Designing an antibody Fv against a Nostoc VapC toxin

The target is a VapC family toxin of a type II toxin-antitoxin system, from an unclassified Nostoc.

Target sequence: MIGLDTNILVRYLTKDDEKQWMQAAEIIEGGEQCFVANIVLCELVWVLRNKPYQFSREEISNTIDLMLQCGSISVLQIYQMRKKILAPSP

Starting heavy (HC) and light (LC) variable domains, each numbered sequentially: VH: QVQLQQSGPELVRPGVSVKISCKGSGYTFTDYNIHWVKQSHAKSLEWIGVFRTRSGNTNYNQKFKGRATMTVDKSSSTAYMELARLTSEDSAIYYCARDIKLIPGIWVMEYWGQGTSVTVSS VL: DIVLTQSPASLAVSLGQRATISCRASESVKFFSLDALNWFQQKPGQPPKLLISAASKLQSGVPARFIGSGSGTDFSLNIHPVEEDDTAMYFCQQDKGPTVTFGGGTKLEIK

Backbone model:
Amino acid sequence: MIGLDTNILVRYLTKDDEKQWMQAAEIIEGGEQCFVANIVLCELVWVLRNKPYQFSREEISNTIDLMLQCGSISVLQIYQMRKKILAPSP
Amino acid sequence: QVQLQQSGPELVRPGVSVKISCKGSGYTFTDYNIHWVKQSHAKSLEWIGVFRTRSGNTNYNQKFKGRATMTVDKSSSTAYMELARLTSEDSAIYYCARDIKLIPGIWVMEYWGQGTSVTVSS
Amino acid sequence: DIVLTQSPASLAVSLGQRATISCRASESVKFFSLDALNWFQQKPGQPPKLLISAASKLQSGVPARFIGSGSGTDFSLNIHPVEEDDTAMYFCQQDKGPTVTFGGGTKLEIK
């Protein structure tokens, strides 16, 4: 299972740089299950809303929907995993 | 009634530049991106690039990078594409197109201008 | 760049029959859950007109006899029944990669 960080997602979504896009695509499309933590999703929304991108709320919402429909990507699992790891032992 | 109205035909000599305009109407211009597409005599289509009208960001086809320059005048809702150092290979019809506003990086060109014919002759 | 290969280069189809145009991508055009493959129709003296987006999504005002199908690298446009108004060039186009690319086109004629 591979955790996707904000930079990987931004490179893949915006296509700013062809080389970096190809590197991100190898990770996202590589066949291994990926996950996106809530904090990364929040950071992604911030990056896409602000300069230099300035995408609309609708565009960002559609992006999230498309990602959630992708069977190889899970959201919120890192928060749940951290909760399990950080929880006190009985 | 989305419309993209392009400037008229150009007849130019090799080595000069041409600047084509594309005026958008019937929608909020900064809500959608503008693409430029070349169609040669062989009817092949080549994407030149996209201008993201809200942010001013651009993506160019590497084949045209350094020769093509896309700009926008938001106040007049007009996009421009300037192509420098023209050769006979640049004789083509040039289109502007507005995409569907879906997601970053997926650009479905729904509305097209009428095209601008550029003829480069010596 | 993702190369799109269309076949055939031209075809002639009898009125009311089926026309099938194929488009093969040199690599997958799947972007997350979406097949980033579109189909355009172009009549002489006109700009391209979008028919199908996302491999199979019919655009508003386009007749249901246009059917896009396929996934990943192999796509087709089916027109059934073919009508006289369908005489045109047809192009596939992908927008998954950093550079948008088009297929070479297919000329459809009605016998």

All structures and binding changes described here are computational predictions, not experimental observations.

1. The first variant was LC Leu34Ala, in CDR-L1, where the leucine lay against the target's Leu66 (residues without HC or LC belong to the target). The modelled interaction was essentially unchanged, so the starting design remained the reference. Alanine still reached Leu66, suggesting that the rest of the leucine contributed little.

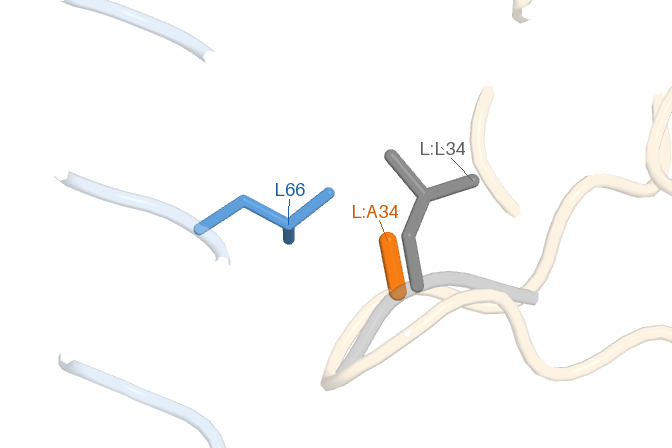
LC Leu34Ala beside Leu66, with the old side chain in gray, the new one in orange and the target in blue. Throughout, dashed lines are the polar contacts of just the one model drawn; the text counts only contacts that most of the models share.

2. Next came HC Arg52Gln/Leu102Pro. The arginine, in CDR-H2, hydrogen-bonded to the Thr14 backbone and formed a salt bridge with Asp16, while the leucine's backbone, in CDR-H3, bonded to Asn62. The modelled interface improved, and this variant became the reference. Glutamine kept the Thr14 bond, HC Asn57 picked up Asp16, and HC Arg54 paired with Glu59. Proline traded the Asn62 bond for packing against Glu59 and may have stiffened the loop, although neither substitution was tested alone.

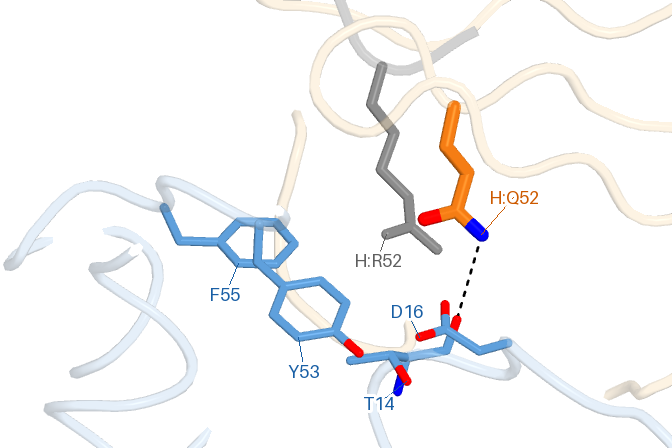
HC Arg52Gln with Thr14, Asp16, Tyr53 and Phe55.

3. HC Pro104Lys/Ile106Val altered CDR-H3, where the proline nestled among Leu13, Phe55, Glu59 and Thr63 and the isoleucine grazed Leu66. This pair underperformed in silico and was dropped. Lysine held on to Phe55 alone, and valine made no lasting contact. A charged side chain probably suited this largely hydrophobic pocket poorly.

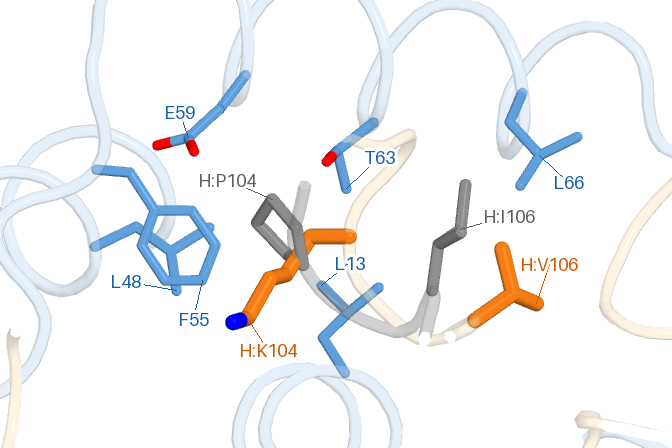
HC Pro104Lys/Ile106Val near Leu13, Phe55, Glu59, Thr63 and Leu66.

4. HC Arg54Ile/LC Phe31Met replaced an arginine that touched Gln54 and paired with Glu59, along with a CDR-L1 ring resting on Tyr12 and Leu13. Predicted binding stayed about level, and the reference stood. Isoleucine still met Gln54, and methionine covered both of the ring's partners. HC Lys101 took over the salt bridge to Glu59, perhaps compensating for the arginine.

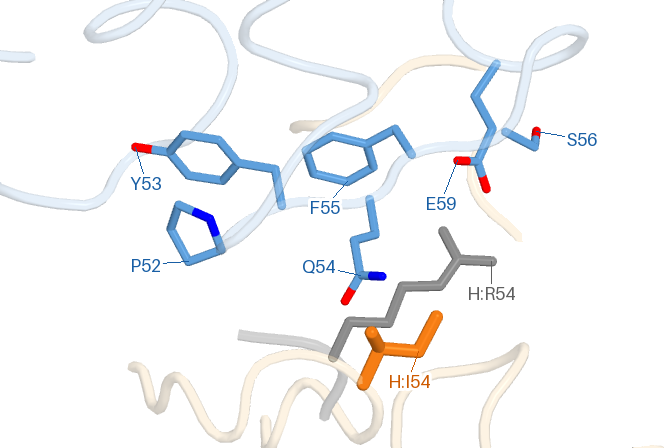
HC Arg54Ile with Gln54, Phe55 and Glu59.

5. In HC Ser55Val/Trp107Val, the CDR-H2 serine had been touching Pro52 and the CDR-H3 tryptophan Lys15. The calculation disfavored the variant, and it was set aside. HC Val55 stayed on Pro52, but HC Val107 fell short of the target, and the polar links from CDR-H2 to Asp16 and Glu59 disappeared. Losing the large ring beside Lys15 may have hurt, though either substitution could have been responsible.

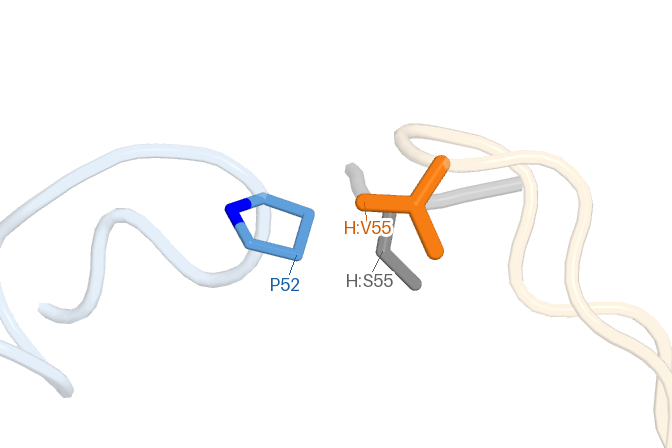
HC Ser55Val beside Pro52.

6. LC Phe32Ile/Pro98Arg changed a phenylalanine surrounded by Tyr12, Leu13, Ile28, Leu66, Met67, Cys70 and Ile73, and a CDR-L3 proline lying on Glu18 and Trp21. The variant came out roughly even with the reference in silico and was not adopted. Isoleucine retained only Leu66, Met67 and Cys70, whereas arginine added a salt bridge to Glu18 and a hydrogen bond to the Lys15 backbone. Those polar gains may have offset the lost hydrophobic packing.

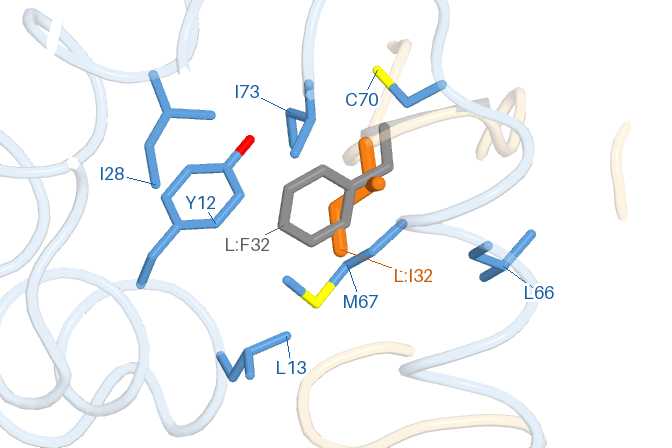
LC Phe32Ile among Tyr12, Leu13, Ile28, Leu66, Met67, Cys70 and Ile73.

7. LC Phe31Val/Pro98Gly revisited the ring on Tyr12 and Leu13 and the proline on Glu18 and Trp21. The modelled interaction got weaker, so the reference was kept. Valine reached only Tyr12, and glycine just brushed Trp21. Both substitutions removed packing surface, and glycine may also have loosened CDR-L3.

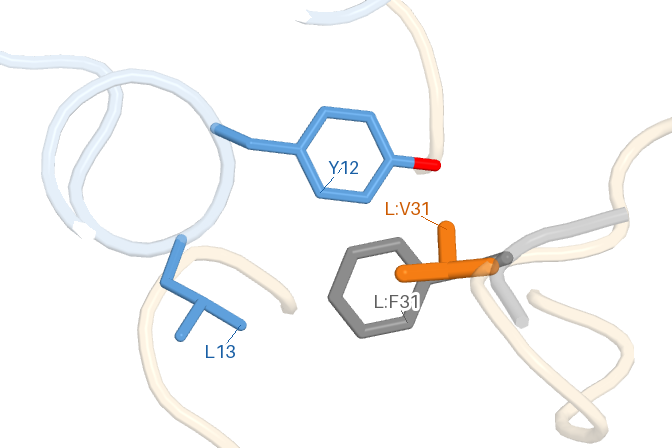
LC Phe31Val with Tyr12 and Leu13.

8. LC Phe31Pro changed that same ring over Tyr12 and Leu13, this time alone. It was predicted to impair binding and went no further. Like valine, proline kept Tyr12 but lost Leu13. Since methionine had been tolerated in variant 4, reach seemed to matter more than aromaticity, although proline could also have strained the backbone.

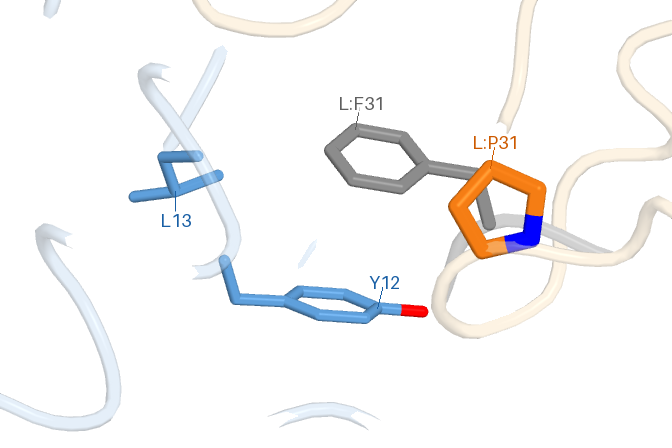
LC Phe31Pro with Tyr12 and Leu13.

9. HC Pro104Ile returned to the CDR-H3 residue seated among Leu13, Phe55, Glu59 and Thr63. The modelled interaction got stronger, making this the new reference. Isoleucine preserved those contacts and extended to Leu48 and Ile60, while its backbone hydrogen-bonded to Thr63. It probably filled the pocket more completely, without the charge that lysine had brought, and unlike proline it had a backbone NH to offer.

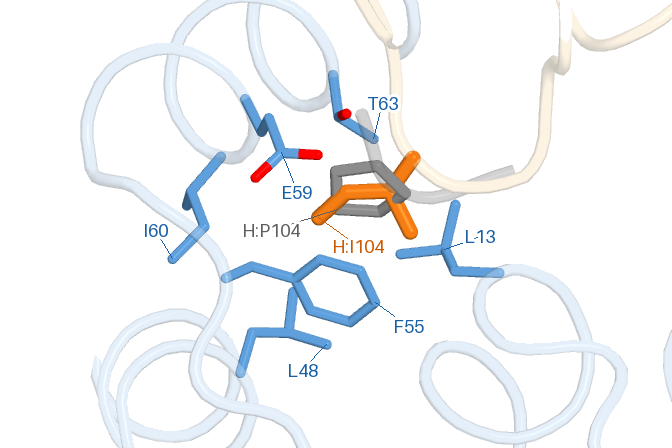
HC Pro104Ile among Leu13, Leu48, Phe55, Glu59, Ile60 and Thr63.

10. The next variant combined HC Asn59Phe/Ile103Phe/Ile104Met with LC Pro98Tyr. The asparagine bonded to the Lys15 backbone, HC Ile103 lay on Thr63 and Leu66, HC Ile104 filled the pocket, and the proline met Glu18 and Trp21. The modelled interface deteriorated sharply, and the variant was discarded. Tyrosine gained a bond to the Lys15 backbone, but HC Phe59 lost one. HC Phe103 moved onto Phe55 and Glu59, while HC Met104 ended up against Asn62, Thr63 and Leu66. This near exchange of places suggested that the loop tip had been unseated.

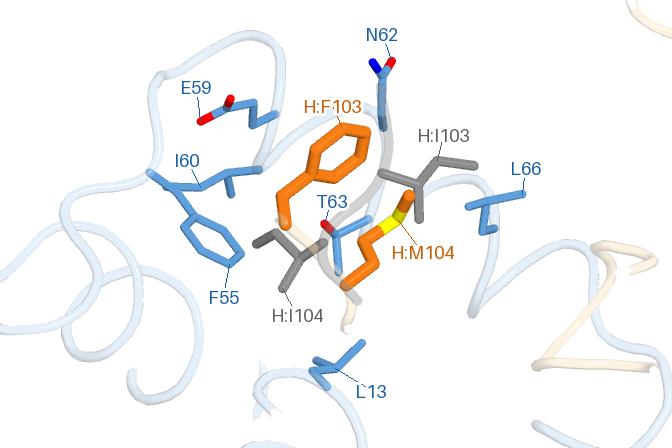
HC Ile103Phe/Ile104Met near Leu13, Phe55, Glu59, Asn62, Thr63 and Leu66.

11. HC Gln52Tyr/Ile100Asp/Lys101Ser/Ile106Thr followed. By now the glutamine only skimmed Phe55, the lysine formed a salt bridge with Glu59, and neither isoleucine held a stable target contact. The variant outperformed the reference in silico and replaced it. Tyrosine settled against Phe55, and HC Ser55 met Tyr53. Serine at HC 101 gave up the salt bridge, while the aspartate and threonine stayed clear of the target. Aromatic packing was a plausible source of the gain, but indirect effects on CDR-H3 could not be excluded.

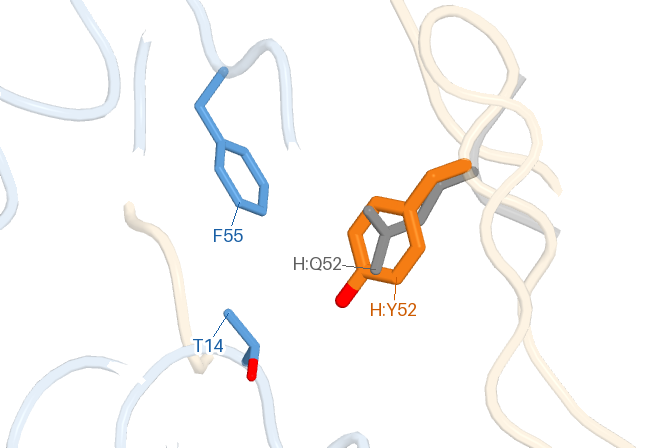
HC Gln52Tyr with Thr14 and Phe55.

12. HC Ile104Met was then tried alone, replacing the side chain that sat against Leu13, Phe55, Glu59, Ile60 and Thr63. It was disfavored by the calculation, and isoleucine stayed. Methionine remained in the pocket and touched Leu48, but let go of Leu13, and CDR-H2 shifted its hydrogen bonds. Hydrophobicity alone was apparently not enough: the branched, less flexible isoleucine seemed the closer fit.

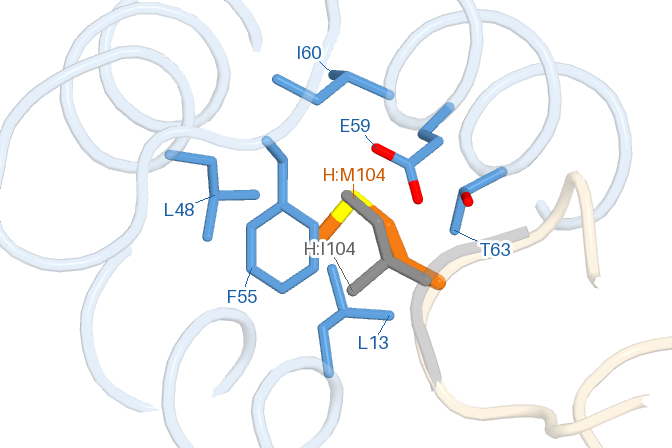
HC Ile104Met among Leu13, Leu48, Phe55, Glu59, Ile60 and Thr63.

13. HC Pro102Thr replaced a residue whose backbone now hydrogen-bonded to Asn62. The calculation showed no clear preference, and proline was retained. Threonine kept that bond and added a side-chain bond to Asn62, while HC Trp107 slipped off Lys15. The extra bond may have gained little over bonding to water.

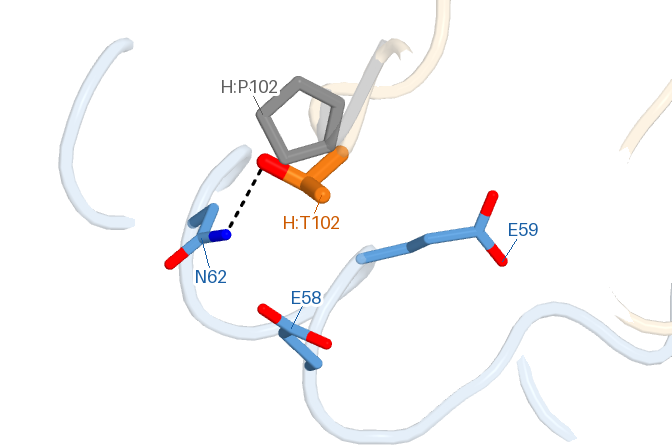
HC Pro102Thr near Glu58, Glu59 and Asn62.

14. HC Ser55Tyr exchanged the CDR-H2 residue lying against Tyr53. The modelled interface deteriorated, leaving the reference in place. The new ring touched both Pro52 and Tyr53, but HC Tyr52 left Phe55 for Thr14, Lys15 and Asp16. HC Asn57 and HC Asn59 also lost their bonds to the backbones of Pro52 and Thr14, respectively. The added bulk probably displaced the loop, in keeping with the valine result in variant 5.

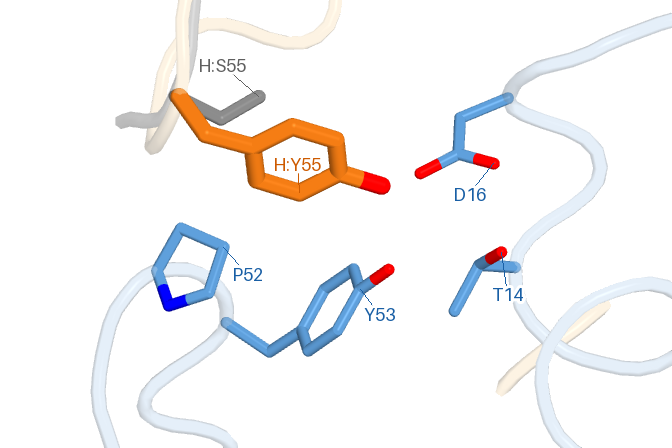
HC Ser55Tyr near Thr14, Asp16, Pro52 and Tyr53, with the old binder overlaid on the new pose.

15. HC Arg54Asn was combined with LC Ser33Arg/Asp95Pro/Pro98Asp. The original residues touched Gln54, bonded to Gln69, made a backbone bond to Lys15, and rested on Glu18 and Trp21, respectively. The variant was predicted to impair binding severely and was rejected. Asparagine bonded to Pro52 and Gln54, arginine to the Gln69 backbone, and proline preserved the Lys15 link. However, LC Asp98 put a negative charge beside Glu18, and CDR-H2 lost its packing on Tyr53 and Phe55. Repulsion and a shifted loop may both have contributed.

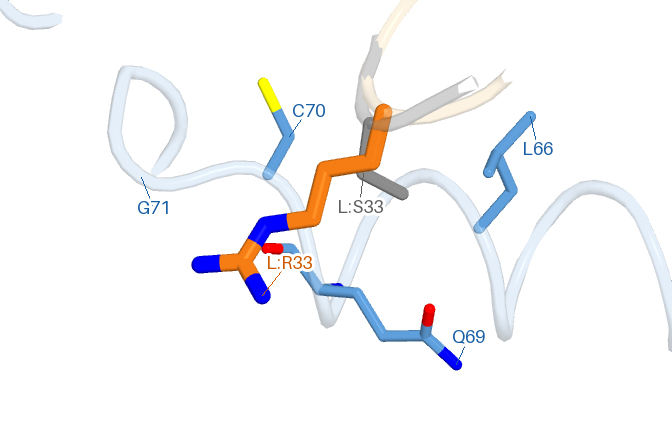
LC Ser33Arg with Leu66, Gln69, Cys70 and Gly71.

16. In LC Ser33Asp/Lys96Gln, the serine had bonded to Gln69, while the lysine had lain on Trp21, paired with Glu29 and bonded to Lys15 through its backbone. The modelled interaction hardly changed, and the reference held. Aspartate moved to Cys70 and the Gly71 backbone. Glutamine kept the Lys15 and Trp21 contacts and swapped the salt bridge for a hydrogen bond to Tyr12, apparently an even trade.

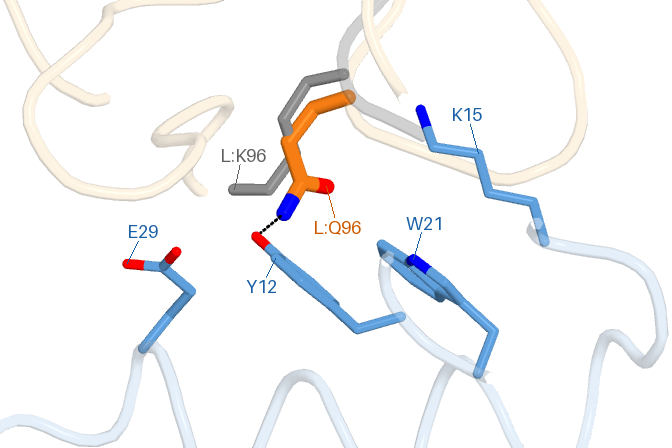
LC Lys96Gln with Tyr12, Lys15, Trp21 and Glu29.

The best design was variant 11, carrying HC Arg52Tyr/Ile100Asp/Lys101Ser/Leu102Pro/Pro104Ile/Ile106Thr and an unchanged LC. It far outperformed the starting design in silico, and its interface was predicted with confidence.

Final sequences: VH: QVQLQQSGPELVRPGVSVKISCKGSGYTFTDYNIHWVKQSHAKSLEWIGVFYTRSGNTNYNQKFKGRATMTVDKSSSTAYMELARLTSEDSAIYYCARDDSPIIGTWVMEYWGQGTSVTVSS VL: DIVLTQSPASLAVSLGQRATISCRASESVKFFSLDALNWFQQKPGQPPKLLISAASKLQSGVPARFIGSGSGTDFSLNIHPVEEDDTAMYFCQQDKGPTVTFGGGTKLEIK

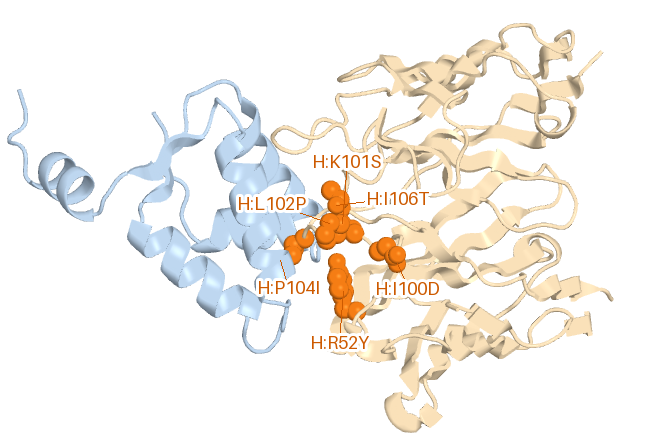
The final complex, with the target in pale blue, the binder in pale orange and the side chains that differ from the start as orange spheres.

Above all, the predictions favored well-fitted hydrophobic packing. The pocket formed by Leu13, Phe55, Glu59, Ile60 and Thr63 preferred a branched isoleucine at HC 104, with HC Ile103 alongside on Thr63 and Leu66. The patch around Tyr12, Leu66 and Met67 suited a large nonpolar side chain at LC 31 and was extensively covered by LC Phe32. A tyrosine at HC 52, against Phe55, was also part of the favored combination.

Around this core, the best model gripped Lys15 through HC Trp107, HC Asn59 and the backbones of HC Gly105, LC Asp95 and LC Lys96. Individual salt bridges appeared replaceable, and HC 102, LC 33 and LC 34 tolerated some change. The calculations argued against enlarging HC Ser55, shortening LC Phe31 or putting methionine at HC 104. On the evidence of combined substitutions only, they also discouraged lysine at HC 104, extra bulk at HC 59 and HC 103, a small residue at HC 107, and glycine or an acid at LC 98, beside Glu18.